# Fitting a nanobody to a charged site on a GNAT acetyltransferase

How does a binder fit a surface where acidic and basic side chains lie among aromatic rings and small nonpolar groups? A charge that suits one neighbor may repel the next, and any polar group that becomes buried needs a partner to replace the water it loses. This is the problem posed by a site on the target, a GNAT family acetyltransferase from Bacillota.

Target sequence: MEDIMIRRFKVEDAKEGSALIKRTLYEVNSKDYEDRFLEDSSIQLSENDLIERAEKNNYYICEENEKIVGIGGIGSYCGKEDEAYIMSVFVLPEYIGKGIGRNIVETLEKDEYALRGNRIEVASSITAVGFYKEMGYRFKNNDSRLNEVEQNYRMEKFLK

Starting nanobody (VHH): EVQLVESGGGLVQTGGSLRLSCTASGSLDDFRSMGWYRQVPGTQYELVAGISRDYITYYEDSVKGRFTISRDNAKNTLYLQMNSLKPEDTGMYYCAGEDPDGEYKSWGQGTQVTVSS

The predicted pose of the binder on its target:
């Protein structure tokens, strides 16, 4: 049985993490998004961008045999102390369907950012809506329209 | 209640460049997304470029490859770099930030961009 571990992101993970995100964008999200959107998104999730995000937020990685197979982050929602925001949840394409995404989100839901409030928001890709529904998230304000700027859906979960 | 102030507009010849700035009185991270909108008098506001808190960007087709949106959180400033300008880009440009609940936008007062032939 392979060793699977979720731990806090370190600066040394940034290169492999960025490569994982790029790969998943092009191999998984490409069925719901045009190439120009994917290219723009991958440019904005570079190695340095991950380092900067992890300095301001709590990022986690999932490892299997020292290989990064998943990533996810959590922070405050728009500066609000009692609301959390899940960001950058990606799983390598060949590892999808093995419960890694669930384990990552469950870890994020136990993070200090999630526990100090009662609401978690996520901006779900078109691709990931079904996954977040299974995790107990619902469309914010029952609004299932695609967000004009982000090309995604706003979903939320209340912890209490 | 966050104030947004645009600057950098002006008159420029076709093919020229301008860089618009939008400085916020508070943190840009207080918005769930921000964007640049433009309006020719008598028309609807048109989203030109947008950027989310996750730095995911959107561009209207007519400006792709010519315009670049970016943000500098340390200076609480949103930018729009506008290259290869065309007369069709003429209009009043507004910076806007979407509130966390998605119910309204905070708008600046606008900056005029005029592109001459």

All structures and binding effects here come from computation, not from measurement. Residues are numbered sequentially along each chain, without an antibody numbering scheme. Every substitution is in the binder, and each variant is built on and compared with the running best, initially the starting nanobody.

## Arginine 32 to glycine and aspartate 54 to alanine

What happens when charged side chains in CDR1 and CDR2 are cut back to glycine and alanine?

Predicted binding is weaker. Binder Arg32 lay against target Arg154, despite their like charges, while binder Asp54 formed a salt bridge with target Arg53 and a hydrogen bond with target Tyr85. The variant cannot be placed reliably on the target, and neither substitution can be blamed alone.

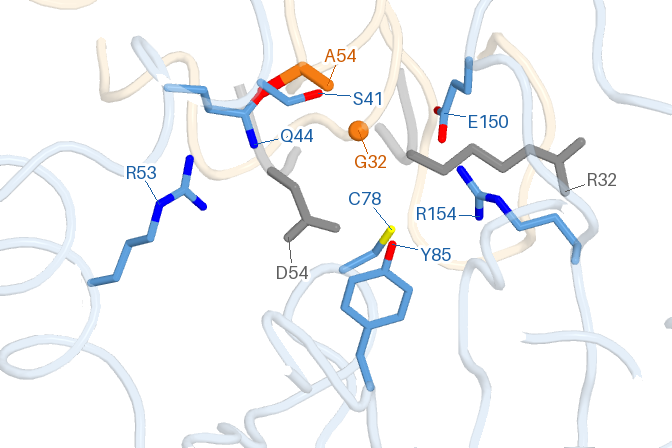
Arginine 32 to glycine and aspartate 54 to alanine, with old side chains gray, new ones orange, and target residues, including Arg53, Tyr85 and Arg154, blue. Only one of the repeated predictions is pictured each time, with dashes for its possible hydrogen bonds; the text follows the consensus of the predictions, so the two can differ.

## Aspartate 29 to tyrosine and threonine 57 to asparagine

What do tyrosine at 29 and asparagine at 57 change?

The pair is predicted to be neutral and is not kept. In CDR1, either residue at 29 only grazes target Cys78 and Gly79. In CDR2, position 57 trades faint contact with target Asp40 and Gln44 for equally faint contact with target Phe37.

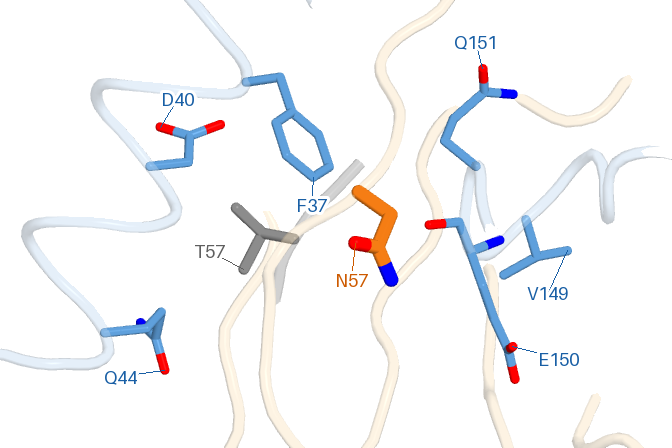
Threonine 57 to asparagine, with target Phe37, Asp40 and Gln44.

## Aspartate 54 to glutamate and tyrosine 55 to glycine

How does CDR2 respond to glutamate at 54 with glycine beside it?

The combination is predicted to be deleterious. Binder Asp54 paired with target Arg53, and binder Tyr55 rested against that arginine and target Gln44. No dependable pose emerges for the variant, so a misfit of the longer acid and the loss of the ring are only possible explanations.

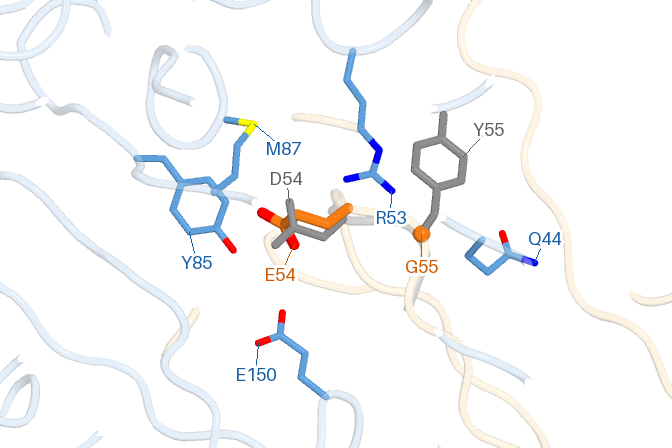
Aspartate 54 to glutamate and tyrosine 55 to glycine, laid onto the earlier pose beside target Gln44, Arg53 and Tyr85.

## Arginine 32 to tyrosine and tyrosine 58 to lysine

What follows from tyrosine at 32 in CDR1 and lysine at 58 in CDR2?

Predicted binding is stronger, and this variant becomes the running best. Binder Arg32 held a positive charge near target Lys140 and Arg154. The uncharged tyrosine lies against target Tyr77, Glu150 and Arg154 and hydrogen-bonds to that glutamate. Binder Lys58 keeps the contact with target Val149 and also reaches target Gln151.

Elsewhere, binder Tyr37, Glu98 and the Pro100 backbone gain hydrogen bonds to target Glu148, Asn147 and Arg154, respectively, while binder Asp54 stops packing against target Tyr85. Relief of charge repulsion plausibly helps, but the two substitutions arrive together and their contributions cannot be separated.

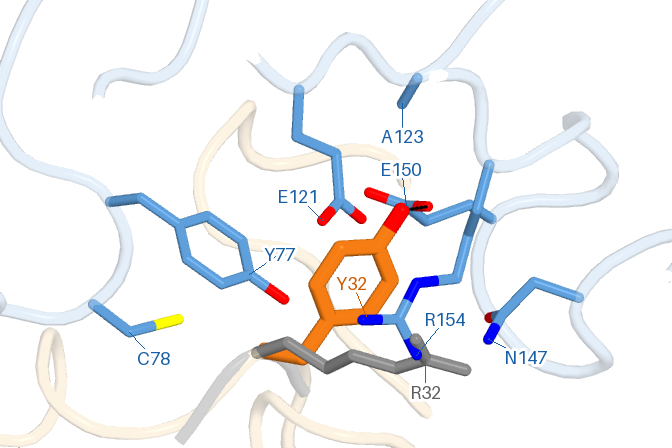
Arginine 32 to tyrosine, with target Tyr77, Glu150 and Arg154.

## Aspartate 29 to glycine

Does glycine at 29 in CDR1 make a difference?

It is predicted to be deleterious and is set aside. Both residues merely brush target Cys78 and Gly79, so local contacts do not explain the result. Farther away, binder Thr57 gains contact with target Gln44, and binder Tyr37 loses its hydrogen bond to target Glu148. Glycine may make the loop too flexible.

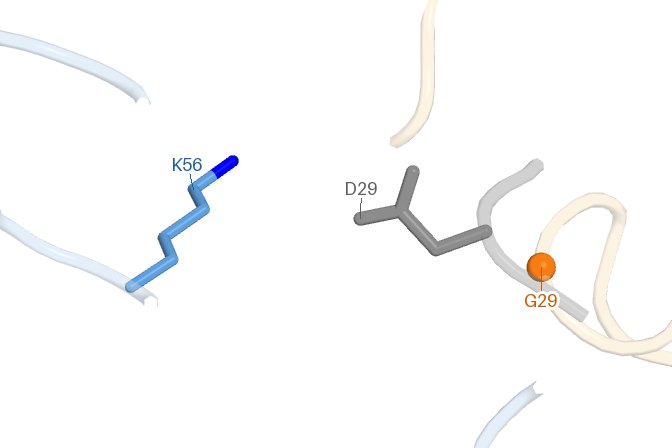
Aspartate 29 to glycine, with target Lys56.

## Serine 52 to leucine and lysine 58 to isoleucine

How do nonpolar leucine and isoleucine fare at these CDR2 positions?

Predicted binding is weaker than for the running best. Binder Leu52 touches target Glu150 as serine did, while binder Ile58 keeps target Val149 and exchanges target Gln151 for Glu150. Binder Ser33 loses its packing against target Val149, and target Glu148 loses its hydrogen bond with binder Tyr37 and its packing with binder Leu47. Binder Glu98 also comes close to target Glu150. Surrounding that carboxylate with hydrocarbon and another acid may be costly.

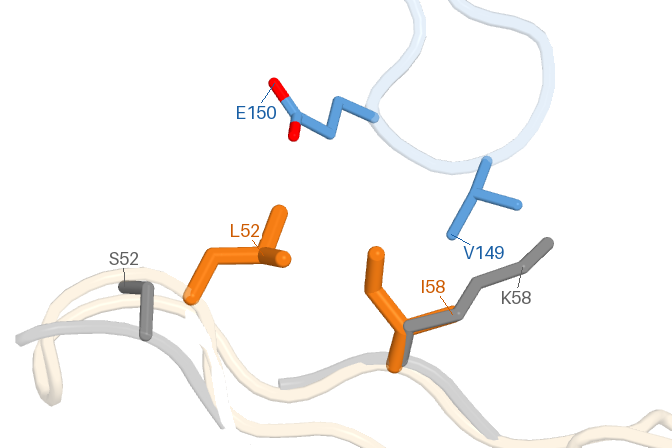
Serine 52 to leucine and lysine 58 to isoleucine beside target Val149 and Glu150, with the old binder laid onto the new pose.

## Arginine 53 to glycine and tyrosine 59 to phenylalanine

What is the effect of glycine at 53 together with phenylalanine at 59?

These CDR2 substitutions are predicted to be deleterious as a pair. Binder Arg53 leaned on target Cys78, and binder Tyr59 skimmed target Asp40, whereas neither replacement holds a consistent contact. Binder Ile56 and Lys58 also lose their packing against target Phe37 and Val149, respectively, which suggests a more loosely seated loop.

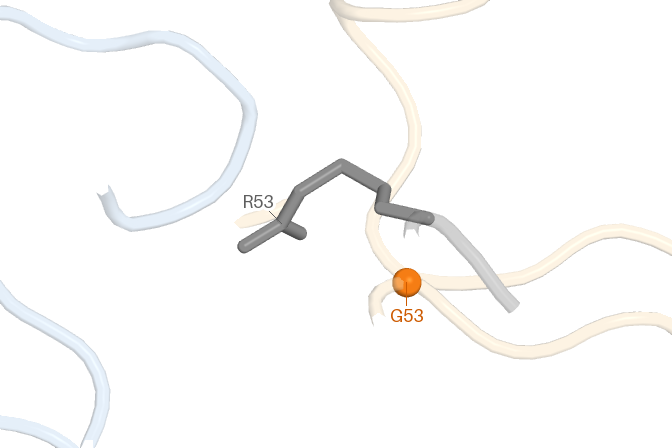
Arginine 53 to glycine, with no target residue near enough to draw.

## Tyrosine 32 to glutamate

How does the site receive glutamate at 32?

Predicted binding is much weaker. Binder Tyr32 lay among target Tyr77, Glu150 and Arg154, and the variant has no reliable bound arrangement. An acid might seem a natural partner for target Arg154, but it gives up the ring and may be repelled by target Glu150, to which the tyrosine was hydrogen-bonded.

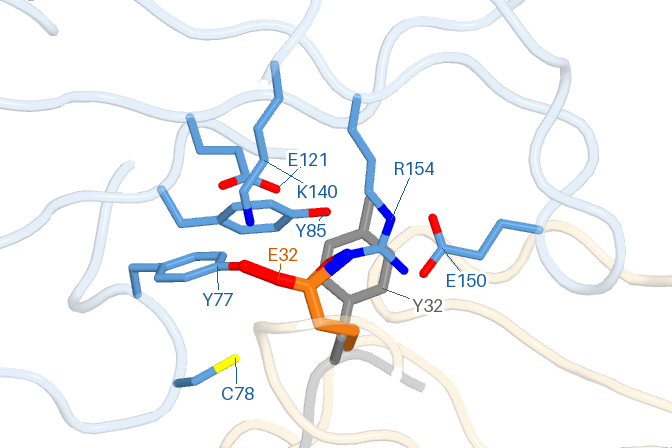
Tyrosine 32 to glutamate, with target Tyr77, Lys140, Glu150 and Arg154.

## Isoleucine 56 to lysine and tyrosine 59 to histidine

What do lysine at 56 and histidine at 59 do for CDR2?

Together they make predicted binding weaker. Binder Ile56 packed against target Phe37 and Glu150, while lysine meets target Phe37 and Ser41 and forms no salt bridge. Binder His59 stays marginal, grazing target Arg36 as well as Asp40. An unpaired charge in place of a branched nonpolar group may be the cost, though the histidine could contribute.

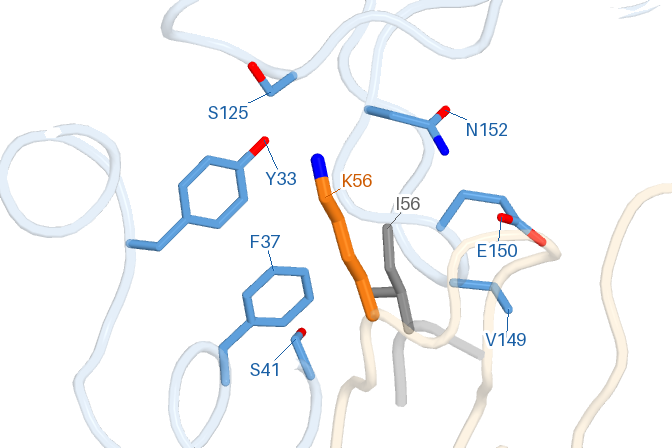
Isoleucine 56 to lysine, with target Phe37, Ser41 and Glu150.

## Aspartate 54 to threonine

What happens with threonine at 54 in CDR2?

The substitution is predicted to be beneficial and joins the running best. Going into this variant, binder Asp54 holds target Arg53 through a backbone hydrogen bond, without the salt bridge of the starting design, and threonine keeps that bond. The contacts therefore do not explain the gain. A neutral side chain may be cheaper to remove from water than an unpaired carboxylate.

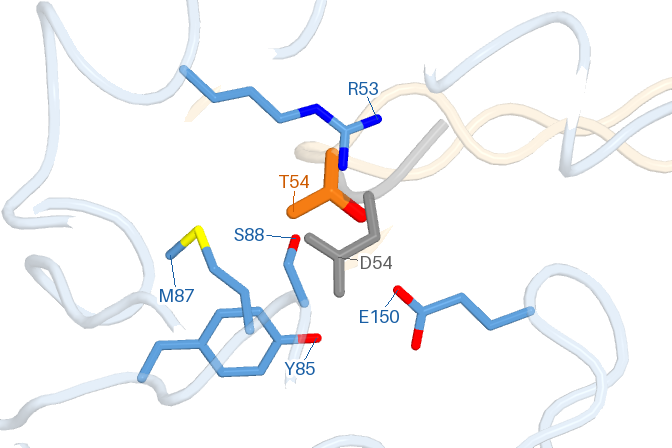
Aspartate 54 to threonine, with target Arg53, Tyr85 and Glu150.

## Arginine 53 to phenylalanine

How does phenylalanine compare with arginine at binder position 53?

Predicted binding is much stronger, and the substitution is carried forward. The arginine touched target Cys78 and hydrogen-bonded to the backbone of target Ser76. Phenylalanine gives up that bond but settles against target Tyr77, Cys78 and Tyr85, an aromatic and sulfur-containing patch that probably suits a nonpolar ring better than a flexible cation.

Nearby, binder Ser52 gains a hydrogen bond to target Glu150, binder Thr54 meets target Tyr85, and binder Tyr32 shifts some packing from target Glu150 to Asn147.

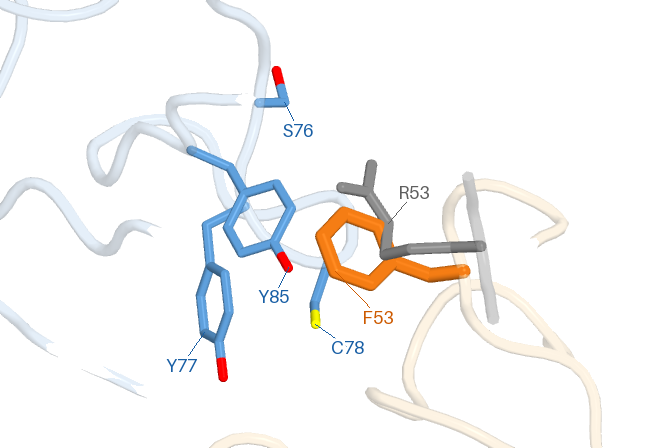
Arginine 53 to phenylalanine, with target Ser76, Tyr77, Cys78 and Tyr85.

## Aspartate 29 to glutamate

Does lengthening the acid at 29 to glutamate matter?

Predicted binding is essentially unchanged, so aspartate stays. Either acid only skims target Cys78 and Gly79. A backbone hydrogen bond between binder Tyr59 and target Arg36 disappears without evident cost.

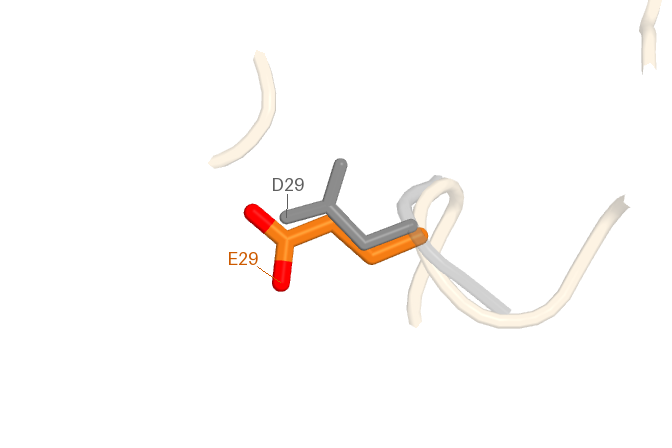
Aspartate 29 to glutamate, with no target residue close enough to show.

## Aspartate 30 to glutamate and isoleucine 51 to threonine

What comes of glutamate at 30 in CDR1 and threonine at 51 in CDR2?

The variant is predicted to be deleterious. Position 30 loses a faint contact with target Cys78, and position 51 remains at the fringe of target Val149. The effect may be indirect: binder Thr57 and Tyr59 lose hydrogen bonds to target Gln44 and Arg36, respectively, and binder Tyr32 shifts packing back from target Asn147 to Glu150. Perhaps the isoleucine braces CDR2, but it is not tested alone.

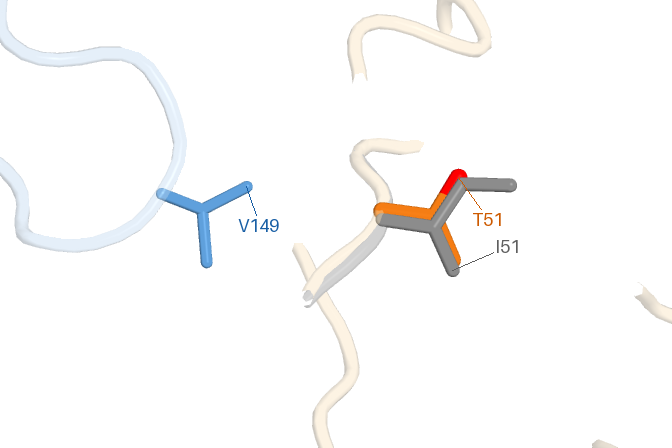
Isoleucine 51 to threonine, with target Val149.

## Tyrosine 59 to phenylalanine and glutamate 98 to proline

What if phenylalanine at 59 is paired with proline at 98 in CDR3?

Predicted binding is weaker. Binder Glu98 made a salt bridge with target Arg154 and a hydrogen bond with target Asn147, both of which proline scarcely reaches. Position 59 loses its backbone hydrogen bond to target Arg36. Either loss could matter, and proline may also alter the loop's shape.

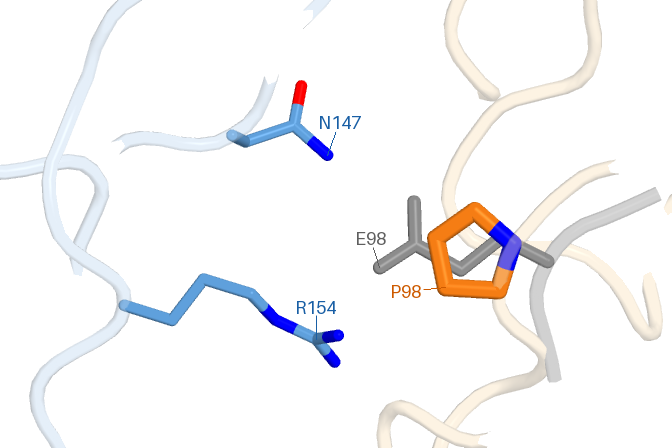
Glutamate 98 to proline, with target Asn147 and Arg154.

## Tyrosine 32 to asparagine

How does asparagine, small and uncharged, fare at 32?

It is predicted to be deleterious, and tyrosine stays. In the running best, binder Tyr32 contacts target Tyr77, Cys78, Tyr85, Asn147 and Arg154, with hydrogen bonds to target Tyr85 and Glu150. Asparagine offers only a hydrogen bond to target Tyr77. Binder Ile56 gains contact with target Gln44, but binder Glu98 loses its bond to target Asn147. Neutrality alone seems insufficient here without the ring's breadth and reach.

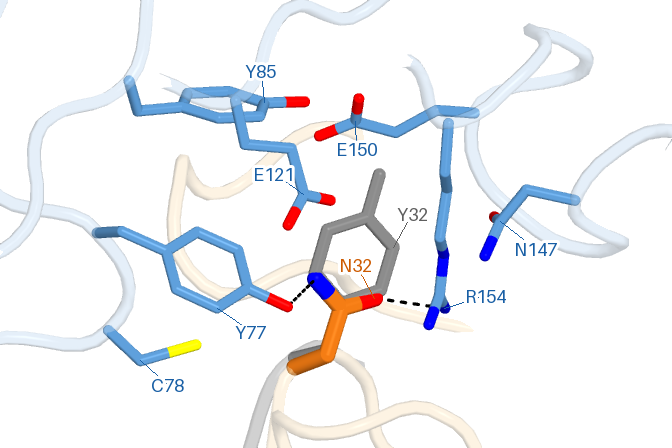
Tyrosine 32 to asparagine, with target Tyr77, Tyr85, Glu150 and Arg154.

## The resulting nanobody

The best design overall carries arginine 32 to tyrosine, arginine 53 to phenylalanine, aspartate 54 to threonine and tyrosine 58 to lysine. Its predicted binding is much stronger than that of the starting nanobody, and its interface is modelled with confidence.

Final sequence: EVQLVESGGGLVQTGGSLRLSCTASGSLDDFYSMGWYRQVPGTQYELVAGISFTYITKYEDSVKGRFTISRDNAKNTLYLQMNSLKPEDTGMYYCAGEDPDGEYKSWGQGTQVTVSS

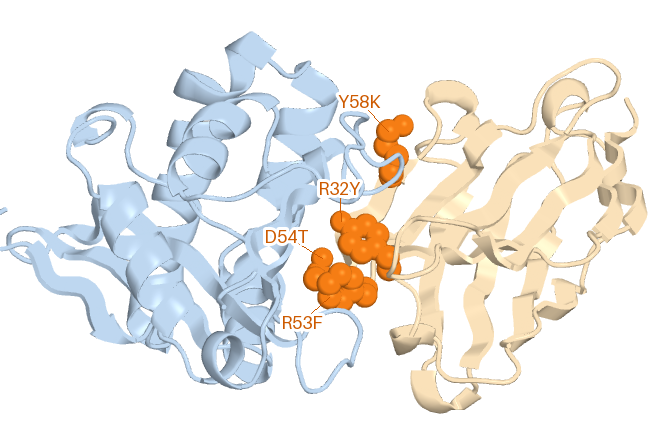
The whole final complex, with the target pale blue, the binder pale orange, and side chains that differ from the start as orange spheres.

## What does this target want from a binder?

The predictions favor aromatic rings at binder positions 32 and 53, both lying against target Tyr77, Cys78 and Tyr85. Tyrosine suits 32, where it also makes hydrogen bonds, and phenylalanine suits 53. Around target Glu150, they favor small, neutral hydrogen-bond donors, namely binder Ser52 and Thr54.

They also favor keeping binder Ile56 for packing, Lys58 along target Val149 and Gln151, and Glu98 paired with target Arg154, although each was changed only alongside another residue. Binder Pro100, against target Tyr77 and Cys78, and framework Tyr37, bonded to target Glu148, support the modelled interface but were never varied.

The predictions argue most clearly against an acid or a short amide at binder position 32, and against glycine at the otherwise tolerant position 29. With less certainty, because the evidence comes from paired substitutions, they disfavor glycine at contacting CDR positions, nonpolar replacements at 52 and 58, lysine at 56, proline at 98, and replacing binder Ile51 or Tyr59.